Student: A tyrosine sits among leucines at this site, with an arginine next door. What protein is it part of?

Tutor: A sigma factor-like helix-turn-helix DNA-binding protein from Aciditerrimonas ferrireducens. Every structure and binding effect we discuss comes from computational prediction, with nothing measured.

Student: The target sequence is: MGEWGTTGGRGGASHLARLPAPASAPVELVRTAALLTGDPAVAGRLAEEAVVRGGPGDPREQLHWVVRACRLVARRRRGGPGQPWGGLSLASPPELQELAAVLGLLPERLRTPLVLRYFCDLPVGAVADALGWRPAVVEARLGQALARLRGLLEL

The starting minibinder, of 87 residues, is: MRRRFDSLEELEREIRRLERRMRRYQIIYDISLDYYEYLVRRGQENGPPSKQAAEAAGMLDELEANMEIQEEEYEDMLRQRRRLRRQ

A model of the two together, with the target as the first chain:
Amino acid sequence: MGEWGTTGGRGGASHLARLPAPASAPVELVRTAALLTGDPAVAGRLAEEAVVRGGPGDPREQLHWVVRACRLVARRRRGGPGQPWGGLSLASPPELQELAAVLGLLPERLRTPLVLRYFCDLPVGAVADALGWRPAVVEARLGQALARLRGLLEL
Amino acid sequence: MRRRFDSLEELEREIRRLERRMRRYQIIYDISLDYYEYLVRRGQENGPPSKQAAEAAGMLDELEANMEIQEEEYEDMLRQRRRLRRQ
């Protein structure tokens, strides 16, 4: 993958700017929050707060902050199935709609490690650090998440 | 062997239903594969394949078998859609 400004010019960069990302928060942090909460507007606010609270030069602390905040939001919502992304499903590609539906079927303790490992591409050790778990617990929860999802495929 | 459809409206509804199911299987397959590959790498560093890796491999096999059936059903439905659209 080429650098920002040299890959397809401004057209490529403008595609990434369509995500709801405040100017004071990295796109990756906003994307993580959006996947964890299912709500792009809330995600933007949480990512911005994580930059303030974690420090602008400390991406590890920013990640830890945003993960903690997103988990609290997700728990308070008690998210019913079907609306993890706050109504974006009408404008979203079918693949993203189905991903949101799948993530919404999981309890937070299984969804969060799965999002961090698979969709944020963090190695198991980094997932463990962000969650305050041992790596073996992350491993076990990923397995439990997959077992749960397989049961929901309606064989 | 496959159900024959006589209504385009009903067939298109069933195609959309199958497409959603296929997407769901693909997502779960991709995640399962990532998990399996992680367990295999960890096992190579620490000795023989783990029970967890064997279970993940079995899950992948089951998903693959179902996905193959879905692909065959999908292609058949698309053939029927072309037939009904010509009428």

In the binder's first helix, Arg24 forms a salt bridge with target Glu98 and touches Val102 and Leu153. How does R24H stack up against the start?

Tutor: Far behind in predicted binding, with no reliable placement on the target. Histidine is shorter and mostly uncharged, so it probably cannot replace that bridge.

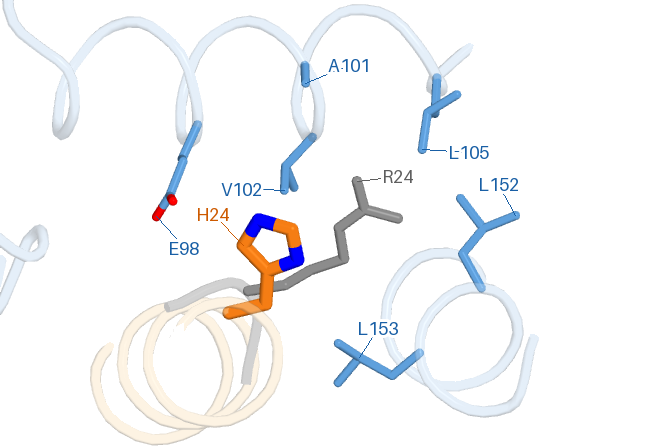
R24H near target Glu98, Val102 and Leu153, with the old side chain gray, the new one orange and target residues blue. Throughout, dashed lines are the polar contacts of just the one model drawn; the description keeps to bonds found in a majority of the models.

Student: Can I order R24E, at the same position, without worrying about losing binding?

Tutor: No, predicted binding drops sharply, and the pose is again uncertain. Glutamate likely repels target Glu98. Arg24 stays.

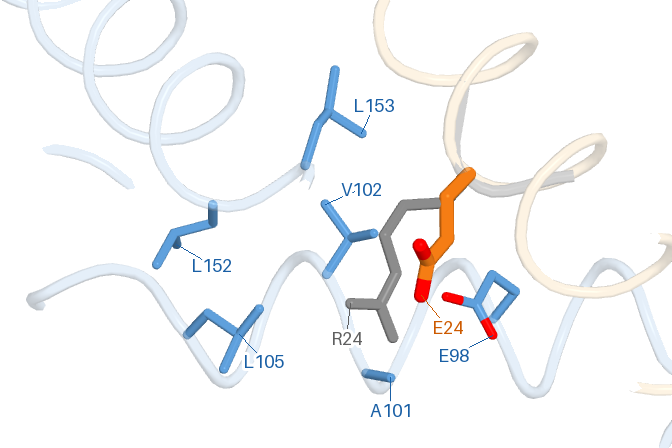
R24E overlaid on the earlier pose, near target Glu98, Val102 and Leu153.

Student: Binder Ile28 touches target Leu149 and Leu153, while Met59, in the binder's second helix, meets target Leu146 and Arg150. Is I28V with M59L predicted to bind more strongly?

Tutor: Yes, and this becomes the working design. Val28 keeps both leucines, and Leu59 keeps Arg150. Binder Ile27 gains target Val102, though binder Tyr38 loses its hydrogen bond to target Glu139. The hydrophobic fit may be better, but neither mutation can be credited alone.

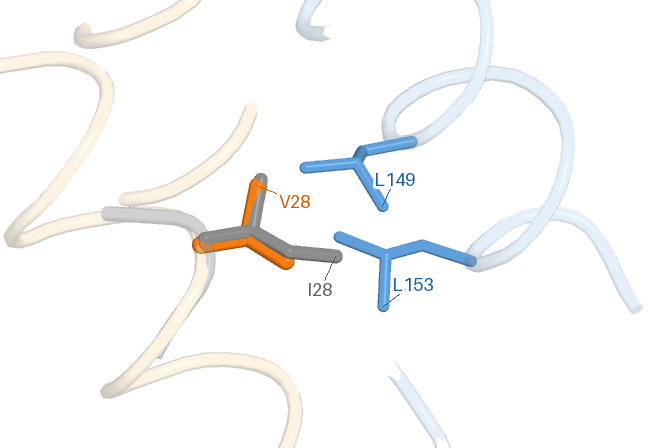
I28V beside target Leu149 and Leu153.

Student: Binder Arg20 only grazes target Glu98, and Tyr38 rests against target Val124 and Glu139. Is R20Y with Y38F harmful or helpful?

Tutor: Very harmful, by prediction. No dependable pose emerges, and this pair alone cannot tell us which mutation is responsible.

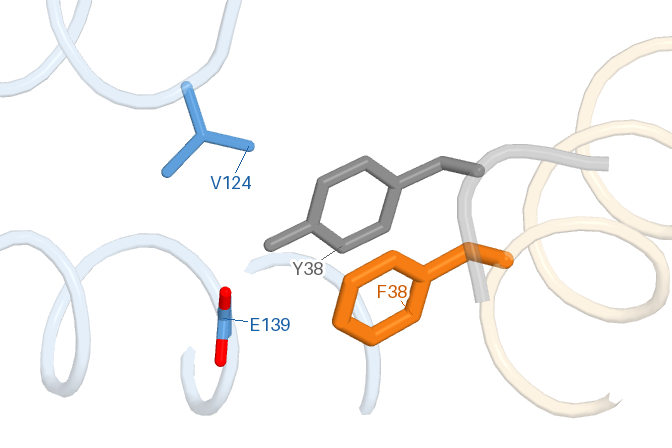
Y38F beside target Val124 and Glu139.

Student: Binder Ile27 touches target Glu98, Leu99 and Val102, and Val28 has its two leucines. Would I27W with V28W be worth keeping?

Tutor: Not especially; predicted binding barely changes, so neither is kept. The binder shifts, putting Trp27 against target Leu99, Phe119 and Leu149. Trp28 meets target Leu149, Arg150 and Leu153 and hydrogen-bonds to the Leu146 backbone. The Glu98 salt bridge passes from binder Arg24 to Arg23. This patch seems to accommodate bulk through a change of pose, without net benefit.

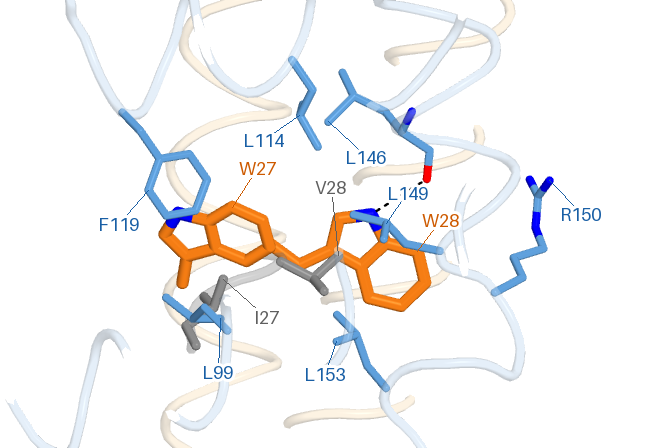
I27W and V28W among target Leu99, Phe119, Leu146, Leu149 and Leu153.

Student: Binder Asp34 forms a salt bridge with target Arg117 and touches Tyr118. Can I safely order D34K together with R20E, at the position grazing target Glu98?

Tutor: No, binding is expected to fall steeply, and the binder has no convincing placement. Both mutations could bring like charges together. Losing the Arg117 bridge is the likelier cause, though it isn't isolated.

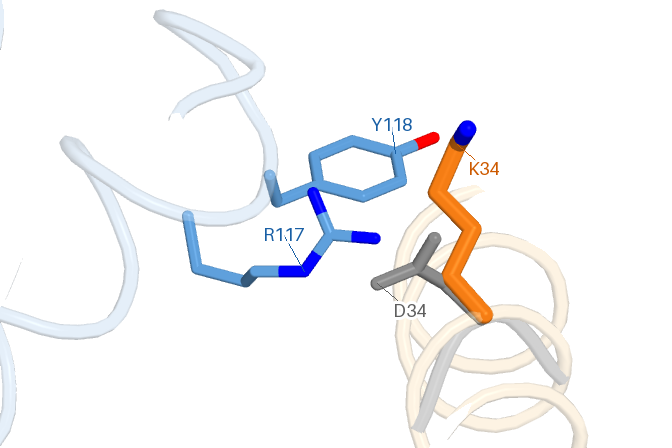
D34K overlaid on the earlier pose, beside target Arg117 and Tyr118.

Student: Is Y38F alone, at the ring touching target Val124 and Glu139, predicted to bind more strongly?

Tutor: No, it is predicted to bind far more weakly. Phenylalanine keeps both contacts, while binder Leu39 loses Glu139. The hydroxyl seems to matter, perhaps as a polar partner for that glutamate. Yet the working design lacks that hydrogen bond, so the contacts don't fully explain the drop.

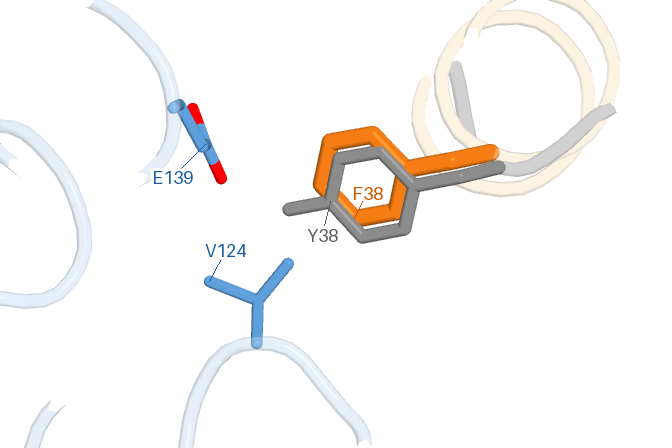
Y38F on its own, next to target Val124 and Glu139.

Student: Is I27K harmful or helpful, where isoleucine lies against target Glu98, Leu99 and Val102?

Tutor: Severely harmful in the prediction, leaving the pose unresolved. Despite the nearby glutamate, lysine probably pays too much to bury its charge against leucine and valine.

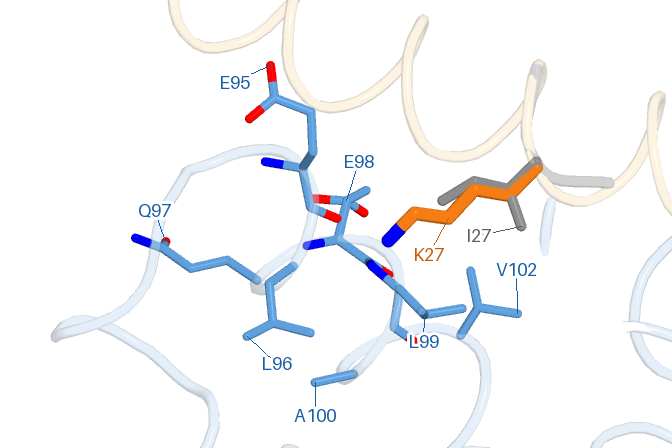
I27K overlaid on the earlier pose, near target Glu98, Leu99 and Val102.

Student: Binder Tyr25 touches target Leu153 and hydrogen-bonds to its backbone. Glu62, in the second helix, pairs with target Arg150. Would Y25A with E62T be worth adopting?

Tutor: Not especially; computed binding is about level, and the working design stands. Ala25 touches target Leu155, and Thr62 still meets Arg150. Hydrogen bonds appear from binder Tyr38 to target Glu139 and from binder Asn66 to the Leu155 backbone. Either the lost interactions matter little or the new ones compensate.

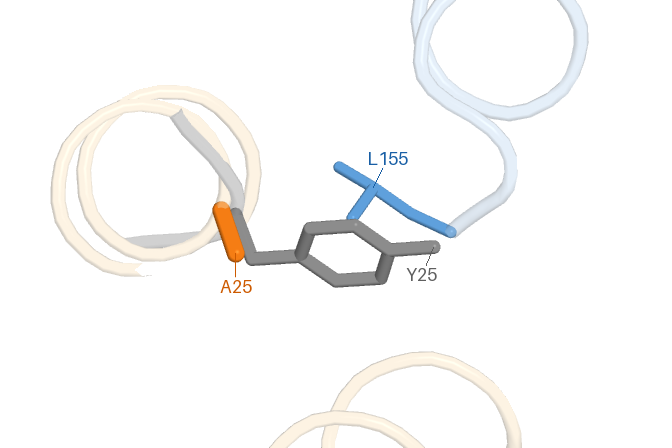
Y25A near target Leu155, with the old binder overlaid on the new pose.

Student: Binder Ile31 nestles among target Leu114, Tyr118 and Leu146. How does I31E compare with the working design?

Tutor: It is predicted to fall far behind, with no trustworthy pose. A carboxylate would likely give up water in this hydrophobic pocket and gain little in return.

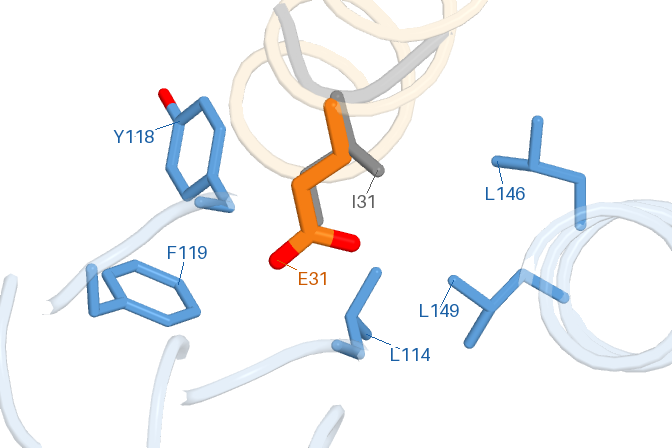
I31E overlaid on the earlier pose, among target Leu114, Tyr118, Phe119 and Leu146.

Student: Can I order I31M, in that same pocket, without losing binding?

Tutor: Yes, binding is expected to improve, and Met31 joins the working design. It keeps all three contacts, adds target Phe119 and makes a backbone hydrogen bond to Tyr118. Binder Arg23 also gains a salt bridge with target Glu98. The longer, flexible side chain probably fills the pocket better.

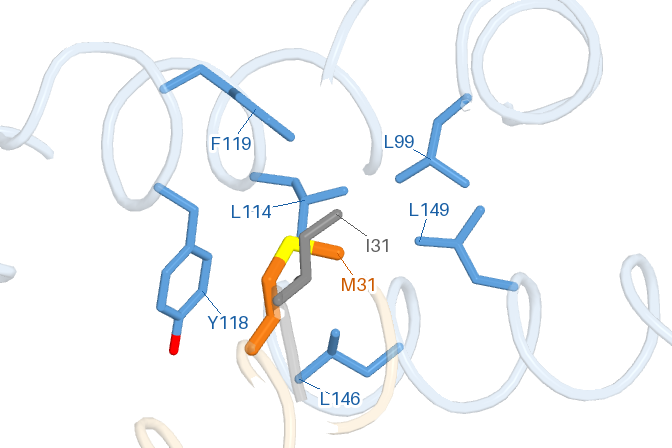
I31M among target Leu114, Tyr118, Phe119 and Leu146.

Student: Binder Tyr35 lies across target Leu142, Gly143 and Leu146. It hydrogen-bonds to the Glu139 backbone and, through its own backbone, to Tyr118. Does Y35N appear to bind more strongly?

Tutor: No, predicted binding is weaker. Asn35 retains only Leu146 and the Tyr118 bond, and binder Met31 loses target Leu114. Asparagine seems too short to cover the same surface.

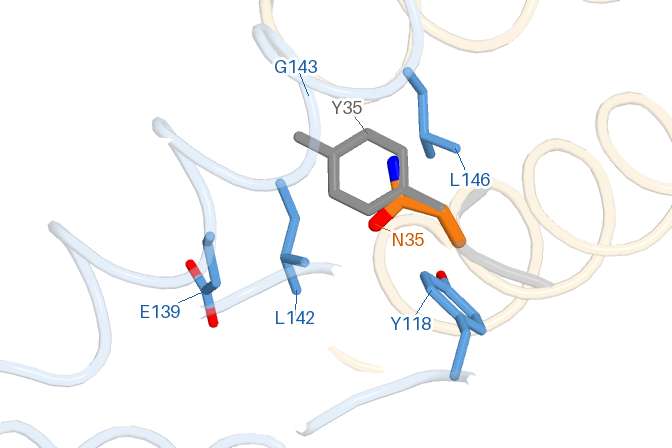
Y35N near target Tyr118, Glu139, Leu142, Gly143 and Leu146.

Student: Binder Ser32 just brushes target Leu146. Is S32A together with Y35N harmful or helpful?

Tutor: Harmful, as modelled against the working design. Ala32 remains marginal, Asn35 touches only Leu146, and binder Arg23 loses its salt bridge. Alanine apparently cannot make up for the missing ring.

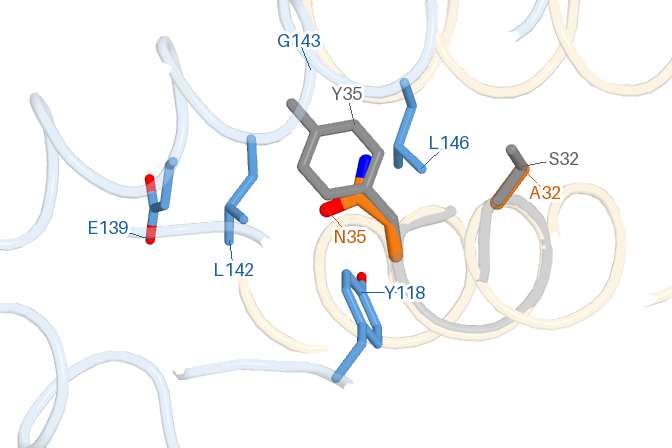
Y35N and S32A, with target Tyr118, Glu139, Leu142 and Leu146.

Student: Binder Met31 contacts target Leu114, Tyr118, Phe119 and Leu146. Would M31S be worth keeping?

Tutor: No, predicted binding declines greatly. The binder sits differently, and Ser31 makes no lasting contact. A small polar side chain presumably leaves the pocket unfilled.

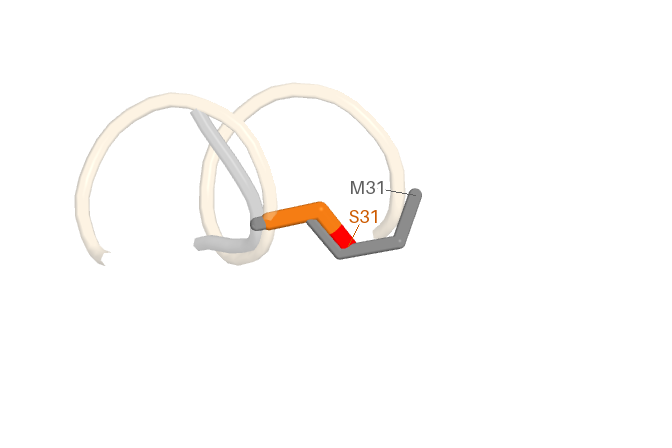
M31S, with the old binder overlaid on the new pose.

Student: In the working design, Tyr38 touches target Val124 and now hydrogen-bonds to Glu139. How does Y38R stack up?

Tutor: Behind, in predicted binding. Arg38 forms a salt bridge with Glu139 and a hydrogen bond to target Tyr118, but loses Val124 and approaches target Arg117. Repulsion and lost packing may outweigh the new bonds.

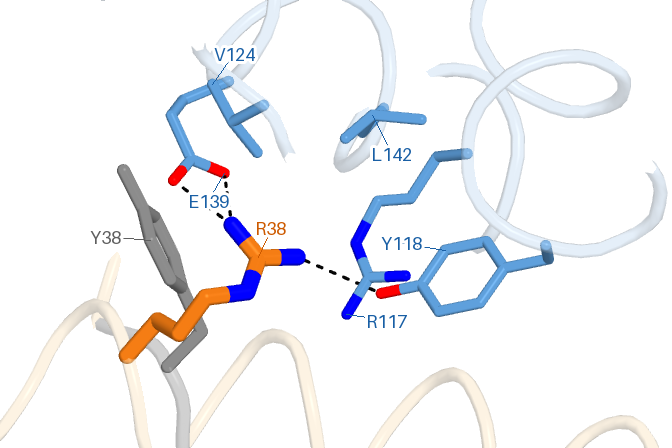
Y38R among target Arg117, Tyr118, Val124 and Glu139.

Student: Which design comes out best overall?

Tutor: The one carrying I28V, I31M and M59L. Its interface is confidently modelled, and its predicted binding is far better than the start's.

Its sequence is: MRRRFDSLEELEREIRRLERRMRRYQIVYDMSLDYYEYLVRRGQENGPPSKQAAEAAGLLDELEANMEIQEEEYEDMLRQRRRLRRQ

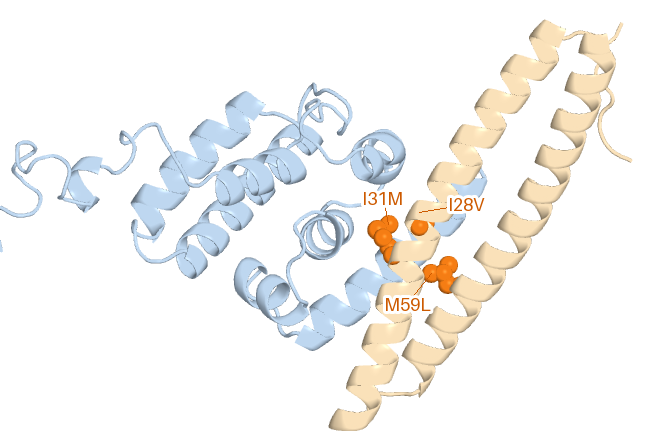
The final complex, with the target pale blue, the binder pale orange and side chains that differ from the start as orange spheres.

Student: So what does this target want from a binder?

Tutor: The predictions favor a helix with a hydrophobic center and matched charges around it. At binder position 31, methionine does best of the residues tried, reaching target Leu114, Tyr118, Phe119 and Leu146. Positions 27 and 28 suit hydrophobic side chains, with some freedom in size. Tyrosine is favored at 35 and 38, offering both a ring and a hydroxyl near target Glu139.

Arginine is preferred at 24, beside target Glu98, and probably aspartate at 34, opposite target Arg117. The second helix contacts target Arg150, although binder Glu62 and Tyr25 can be replaced together at little predicted cost.

The predictions argue against lysine at 27, charged or small polar residues at 31, shrinking Tyr35 to asparagine, removing the Tyr38 hydroxyl, and placing like charges beside target Glu98 or Arg117.